# Mutations in a nanobody against ArsD

The target was the arsenical resistance operon trans-acting repressor ArsD, from Eubacteriaceae.

Target sequence: MAKIEIFEPELTCVDGVCQMGENADLARINDMVASFADDGWDIVRHNLTMDPSAFVENRTIGTLLVEKGNSVLPVTLVNGKIVKMREYPSALEFVKWFSGETN

Starting nanobody, numbered sequentially along the chain: EVQLVESGGGVVQPGGSLRLSCAASGFSIGSSIVYWYRQAAGIERELIASISRGGITDYVDSVKGRFTISRDNSENTMYLQMNSLRAEDTGLYYCAALHRVGGEWYRYWGQGTLVTVSS

Structure prediction before any mutation:
Amino acid sequence: MAKIEIFEPELTCVDGVCQMGENADLARINDMVASFADDGWDIVRHNLTMDPSAFVENRTIGTLLVEKGNSVLPVTLVNGKIVKMREYPSALEFVKWFSGETN
Amino acid sequence: EVQLVESGGGVVQPGGSLRLSCAASGFSIGSSIVYWYRQAAGIERELIASISRGGITDYVDSVKGRFTISRDNSENTMYLQMNSLRAEDTGLYYCAALHRVGGEWYRYWGQGTLVTVSS
Repeated sequence: MAKIEIFEPELTCVDGVCQMGENADLARINDMVASFADDGWDIVRHNLTMDPSAFVENRTIGTLLVEKGNSVLPVTLVNGKIVKMREYPSALEFVKWFSGETN
Repeated sequence: EVQLVESGGGVVQPGGSLRLSCAASGFSIGSSIVYWYRQAAGIERELIASISRGGITDYVDSVKGRFTISRDNSENTMYLQMNSLRAEDTGLYYCAALHRVGGEWYRYWGQGTLVTVSS
């Protein structure tokens, strides 16, 4: 089964209102990832604010951010390969990647 | 002993509706991630709808608002309600499941049911 990594933009919270930089539906993403993680999926989230070392240690992400800037986040990797940028995955995309389905 | 059996395919006019069924045996659909693929002639198959173990549903944009995936755990059966059908929806529809056994994930496939939308 695939390992899925999501590199996320910084979290901005202003007095109880939180958002990810690109208007991400944080509640939907949190619920979706939690549900799949409870199912035993190998999904790891790296937030730029909370886990900056992950962004330095991953050469693929580091190179991407130098070339395209932080606006490319969120970025999703499946087994180390970039599969999506600028948007969080849909539930259907998680199923596709985790199942090993290719087009 | 593990089987997924689709039914409910047929010929329908544009604008019509069909309900596909996927009956599972040998494992529990309620503890599985279940989904539908379709394949039209000459085109790569397309994952069109999924429902997670926790009940999260999702759809490809081309069927959003027209198709609804659901599951009935008491009947061990998944469904795909297809409304407002178009000619482009013609194809072989098959269900699939991801099921976890002994810490490992297994994938099961149905044999497919044909949907033809003809004017």

Every structure and effect on binding described here is a computed prediction, presumably a reasonable guess, and none was measured.

## D to V at position 58, R to Y at 100, R to H at 107

The first variant changed the binder's D58 in CDR2 and R100 and R107 in CDR3. Their original contacts were unknown, because the starting design could not be placed reliably on the target. Against this baseline (the best design so far), the mutations were predicted to make a poorer binder. The variant's placement was also uncertain, and no single mutation could be blamed.

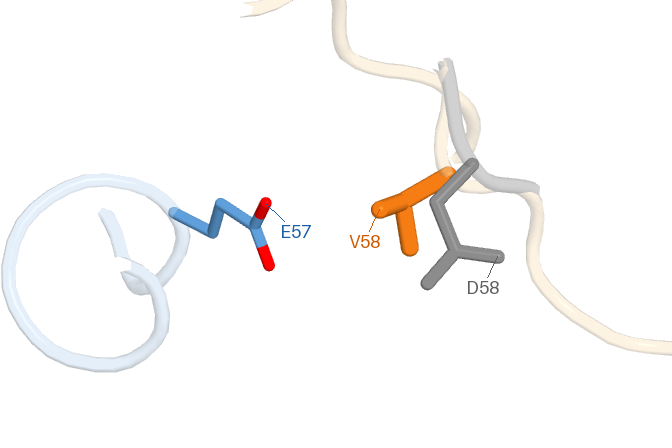
D to V at position 58 near target E57, with the old binder laid onto the new pose, the old side chain in gray, the new one in orange and target residues in blue. Only one of the repeated predictions is pictured each time, with dashes for its possible hydrogen bonds; the text counts only contacts that most of the models share.

## Y to V at position 35, S to F at 52, I to V at 56

This variant shrank the binder's Y35 in CDR1 and I56 in CDR2 and replaced S52 with an aromatic residue, all at sites without established contacts. With these mutations, the modelled complex seemed more loosely bound than the baseline. No dependable pose emerged to explain why.

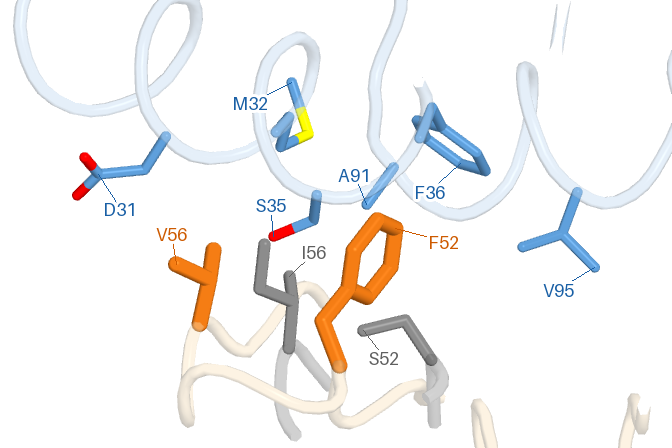
S to F at position 52 and I to V at position 56, with target D31, M32, S35, F36, A91 and V95.

## I to F at position 33, S to Y at 52, D to E at 58

The binder's I33 in CDR1 and S52 and D58 in CDR2, whose partners were unknown, all became larger. The predicted outcome, compared with the baseline, was a loss. The added bulk may have been hard to accommodate, but the pose was too uncertain to tell.

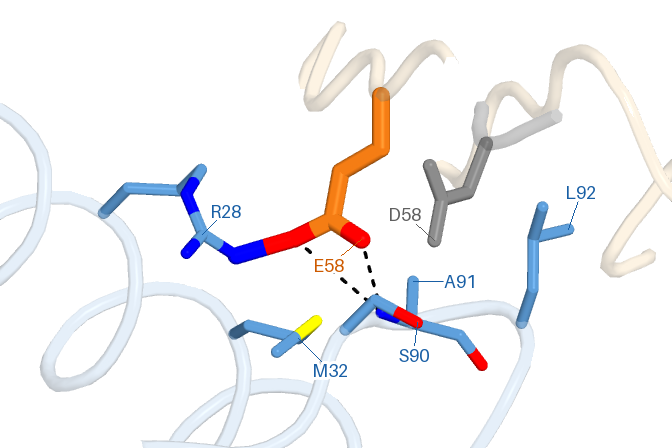
D to E at position 58, with target R28, M32, S90, A91 and L92.

## L to H at position 98

The binder's L98 in CDR3, with no assignable contacts, took on a polar ring. Against the baseline, histidine was predicted to leave the nanobody a poorer binder. Its placement remained unresolved, though the result suggested that this position preferred a nonpolar chain.

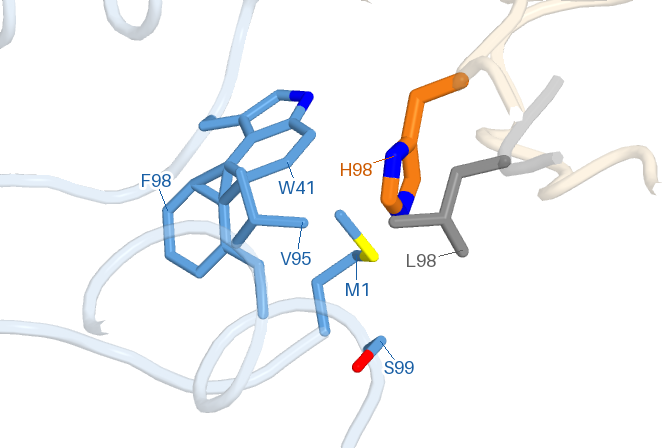
L to H at position 98, with target M1, W41, V95, F98 and S99.

## D to N at position 58

This mutation removed the charge of the binder's D58, whose contacts were undetermined, while nearly preserving its shape. With asparagine, the modelled complex seemed more loosely bound. There were no trustworthy contacts to interpret, but a loss from so conservative a change hinted that the carboxylate mattered.

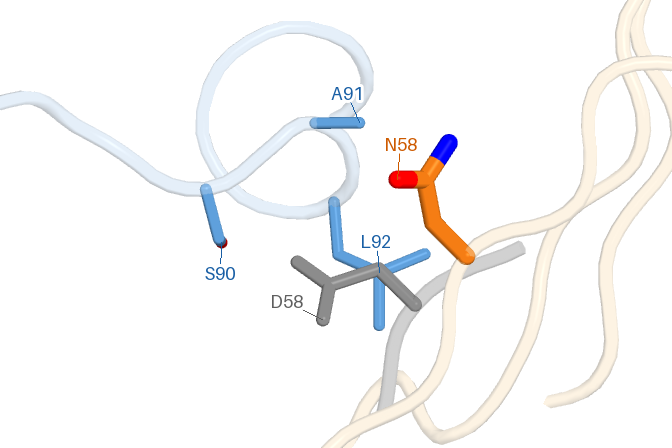
D to N at position 58, with target S90, A91 and L92.

## L to N at position 98

The binder's L98, still without known partners, became a polar amide of similar size. Relative to the baseline, the computed outcome was a loss. The pose again stayed uncertain. Together with the histidine variant, this suggested a need for hydrophobic character at position 98.

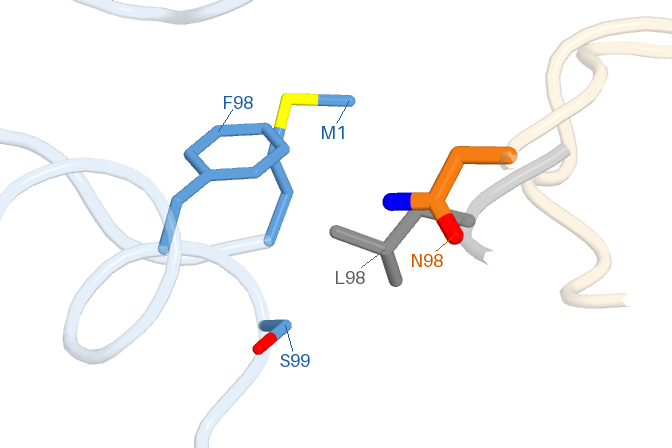
L to N at position 98, with target M1, F98 and S99.

## Y to H at position 35, L to Q at 98, W to M at 105

This variant replaced the binder's Y35 in CDR1 and L98 and W105 in CDR3, none of which had defined contacts. Against the baseline, it was predicted to be a poorer binder. It could not be positioned reliably either. Glutamine fitted the pattern of polar residues faring badly at position 98, but its effect could not be separated from the others.

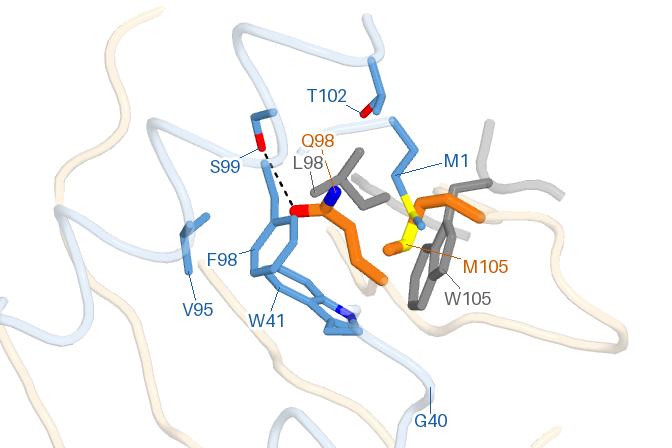
W to M at position 105 and L to Q at position 98, with target M1, G40, W41, V95, F98 and S99.

## W to E at position 105

The binder's bulky W105, which had no established partner, became a flexible, negatively charged glutamate. With this mutation, the modelled complex seemed more tightly bound, and the variant replaced the starting design as the baseline.

The nanobody now had a credible pose, with E105 lying against target M1 and W41. A slimmer side chain may have let CDR3 settle beside W41, although there was no reliable earlier pose for comparison.

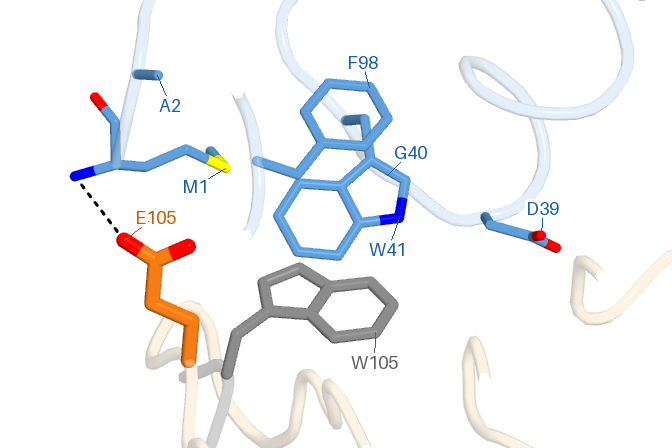
W to E at position 105, with target M1, A2, D39, G40, W41 and F98.

## R to L at position 100

Leucine replaced the binder's R100, which had rested against target M1, G40 and W41 and hydrogen-bonded to the G40 backbone. The predicted outcome against the baseline was a gain, and the mutation was carried forward.

L100 touched the same residues without the hydrogen bond. This largely nonpolar patch probably suited a compact hydrocarbon chain, which avoids the cost of drawing a charged group partly out of water.

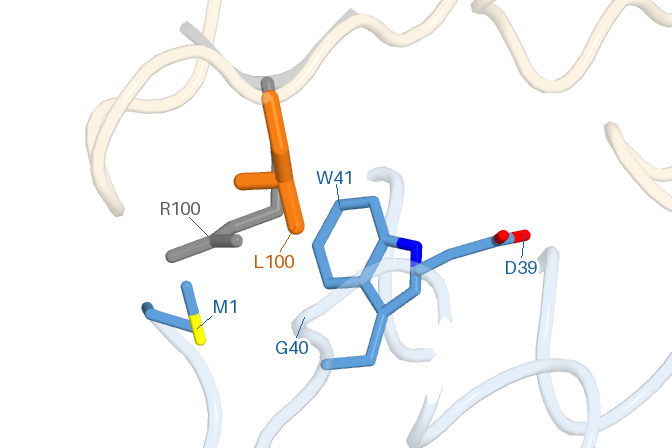
R to L at position 100, with target M1, D39, G40 and W41.

## I to E at position 33

Glutamate replaced the binder's I33, which had nestled among target F36, W41, V95 and F98. Against the baseline, the mutation was predicted to make a far poorer binder, and it was dropped.

The nanobody no longer had a dependable pose. Those aromatic and aliphatic side chains offer a carboxylate little in exchange for the water it loses, so burying a charge was the likely problem.

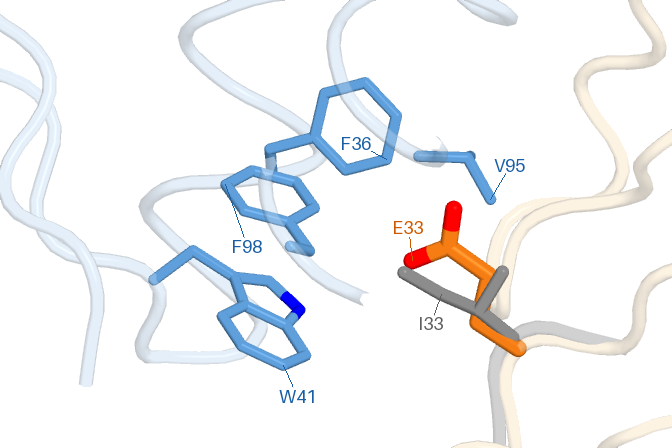
I to E at position 33, with the variant laid onto the earlier design's pose beside target F36, W41, V95 and F98.

## R to S at position 53

The binder's R53 in CDR2, which had leaned on target D39, was shortened to serine. The modelled complex seemed about as tightly bound as before, and the baseline kept arginine.

S53 formed a hydrogen bond to D39. That bond may have offset the lost packing, and a positive charge did not appear essential beside this acidic residue.

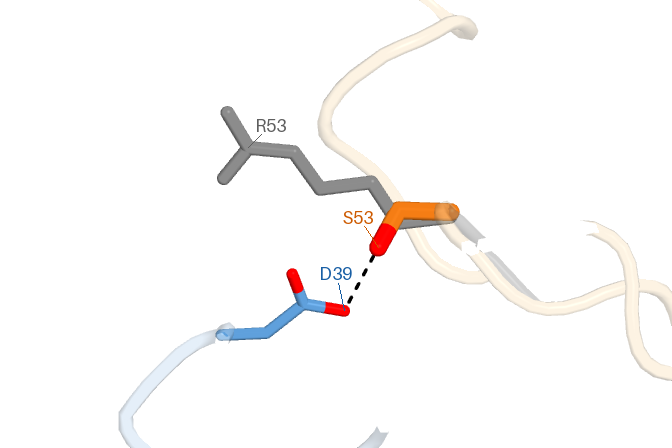
R to S at position 53, with target D39.

## R to K at position 53, L to M at 98, R to Q at 107

Before these mutations, the binder's R53 touched target D39, its L98 lay against target W41, F98 and S99, and its R107 hydrogen-bonded to the backbone of target F98 and S99. Compared with the baseline, the predicted outcome was a gain, and all three mutations were carried forward.

K53 stayed against D39, while M98 kept leucine's contacts and also reached target V95. Q107 retained the backbone bond to S99 and rested against that residue, but lost the bond to F98. Elsewhere, binder I33 lost contact with target F98, and binder E105 with target M1. Methionine's longer nonpolar chain may have fitted the hydrophobic surface better, but no variant isolated its contribution.

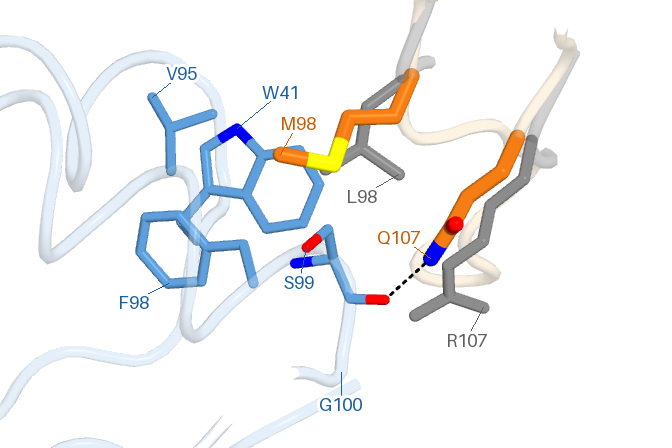
L to M at position 98 and R to Q at position 107, with target W41, V95, F98, S99 and G100.

## E to R at position 105

This mutation reversed the charge of the binder's E105, which had lain against target W41. It was predicted to leave binding about unchanged, so the baseline stood.

R105 kept the W41 contact and hydrogen-bonded to the backbone of target F98 and S99, while binder I33 regained target F98. The added contacts brought no evident benefit. Since opposite charges performed alike, a flexible polar side chain long enough to lie along W41 probably mattered more than the sign of its charge.

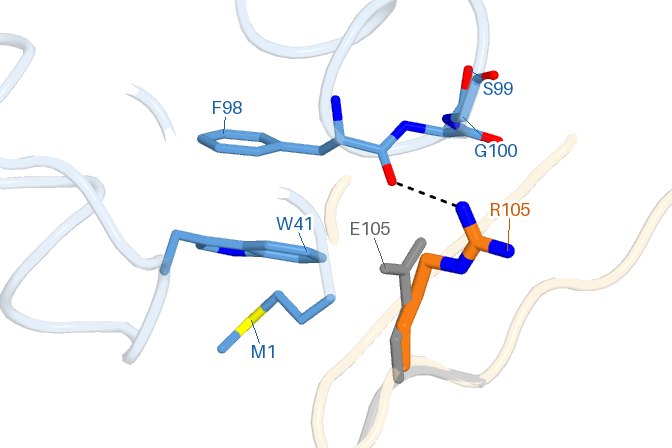
E to R at position 105, with target M1, W41, F98, S99 and G100.

## L to V at position 100

The binder's L100, in contact with target M1, G40 and W41, was trimmed to valine. The computed outcome against the baseline was a wash, and leucine was retained.

V100 reached the same residues, and binder I33 again picked up target F98. Either aliphatic side chain seemed sufficient to cover this patch.

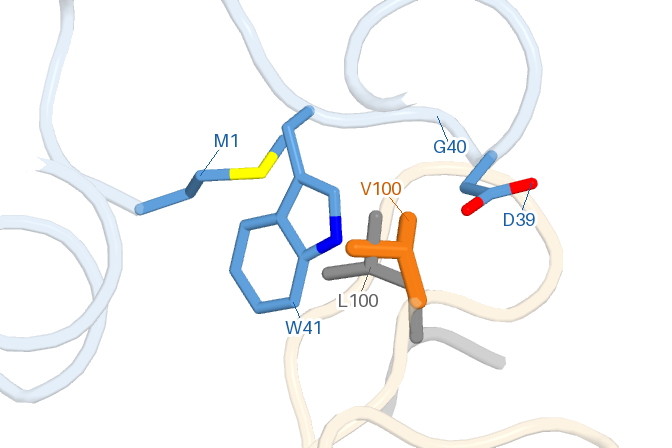
L to V at position 100, with target M1, D39, G40 and W41.

## I to F at position 33

Phenylalanine replaced the binder's I33, which in the baseline touched target F36, W41 and V95. The variant was predicted to be a far poorer binder and was not kept.

F33 still met F36 and V95 but lost W41, and binder S50 lost its contact with V95. The ring was probably too large or rigid for the space. Taken with the glutamate variant, this suggested that position 33 needed a suitable shape as well as hydrophobicity.

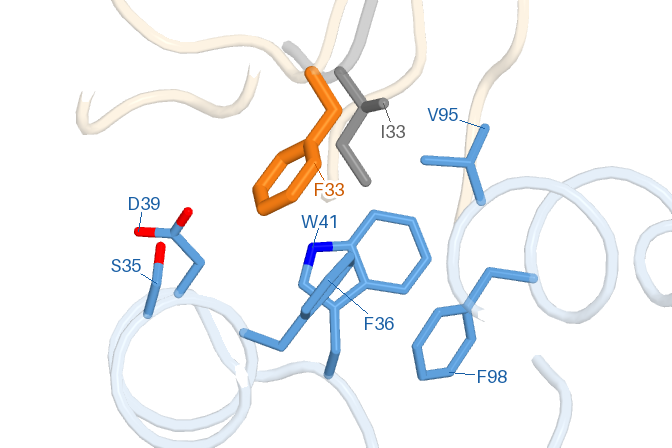
I to F at position 33, with target S35, F36, D39, W41, V95 and F98.

## I to L at position 56

The binder's I56, which had sat against target M32, became its isomer leucine. With this mutation, the modelled complex seemed about as tightly bound, and the baseline was unchanged.

L56 touched target A91 as well as M32. The site appeared to tolerate either branching pattern, and the extra contact made no clear difference.

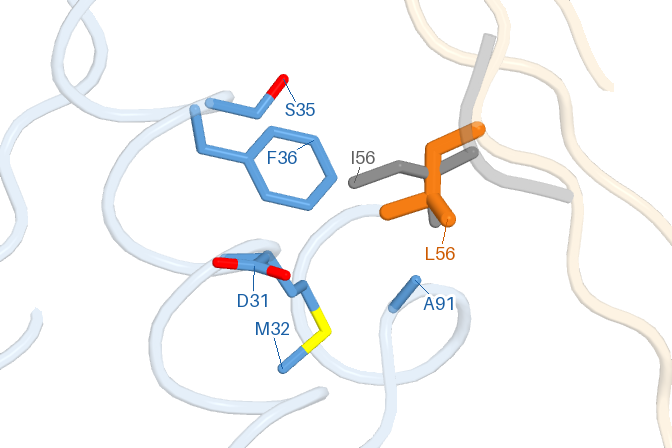
I to L at position 56, with target D31, M32, S35, F36 and A91.

## K to N at position 53, H to M at 99, E to G at 105

In the baseline, the binder's K53 touched target D39, its H99 in CDR3 only grazed target W41, and its E105 rested on W41. The predicted outcome of mutating all three was a large loss, and the variant was discarded.

N53 and M99 made much the same contacts as their predecessors, but G105 had no lasting contact with the target. The pose shifted, and binder Q107 lost its hydrogen bond to the backbone of target S99. Glycine may have removed support from W41 and loosened CDR3, though the other mutations could also have contributed.

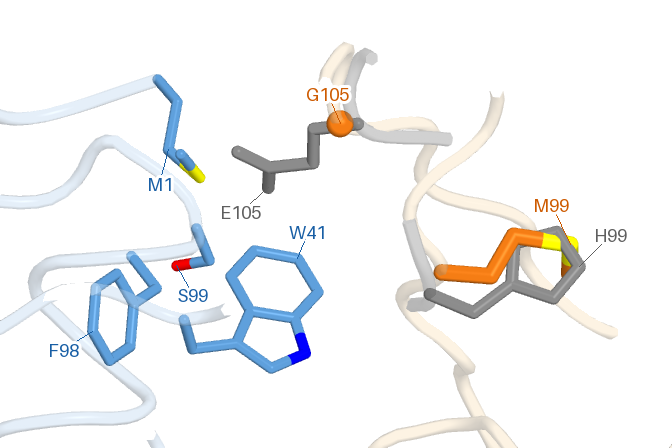
E to G at position 105 and H to M at position 99, with target M1, W41, F98 and S99.

## The final design

The best design combined R to K at position 53, L to M at 98, R to L at 100, W to E at 105 and R to Q at 107. It was predicted to bind far better than the starting nanobody, with moderate confidence in the modelled interface.

Final sequence: EVQLVESGGGVVQPGGSLRLSCAASGFSIGSSIVYWYRQAAGIERELIASISKGGITDYVDSVKGRFTISRDNSENTMYLQMNSLRAEDTGLYYCAAMHLVGGEEYQYWGQGTLVTVSS

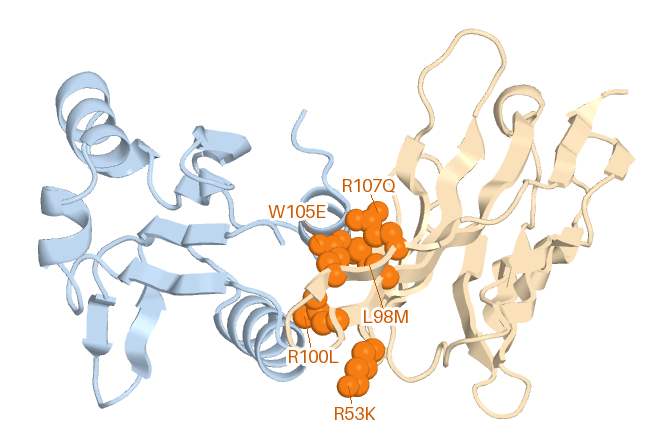
The whole final complex, with the target in pale blue, the binder in pale orange and the side chains that differ from the start as orange spheres.

## What the predictions favored against ArsD

The predictions favored nonpolar, nonaromatic side chains over the target's hydrophobic surface of F36, W41, V95 and F98. On the binder, that meant isoleucine at position 33, methionine or leucine at 98, and leucine or valine at 100, beside target M1, G40 and W41. Binder Y35, L47, S50 and S52 added packing around this surface, and either isoleucine or leucine at 56 covered target M32.

Polar contacts completed the modelled interface. Binder D58 hydrogen-bonded to target S90 and the backbone of A91 and L92 at the start of a helix, a setting that suits a short carboxylate and may explain why every variant replacing it fared worse. Binder Q107 held the backbone of target S99. In the binder's framework, Y37 formed a hydrogen bond and R45 a salt bridge with target E101, though neither was tested by mutation. Position 53, beside target D39, accepted arginine, serine or lysine, and position 105 did about equally well with glutamate or arginine against target W41.

The predictions argued most strongly against glutamate or phenylalanine at binder position 33. They also disfavored polar residues at 98, losing the aspartate at 58, arginine at 100 and tryptophan at 105. Glycine at 105 was suspect too, although it was tried only alongside other mutations.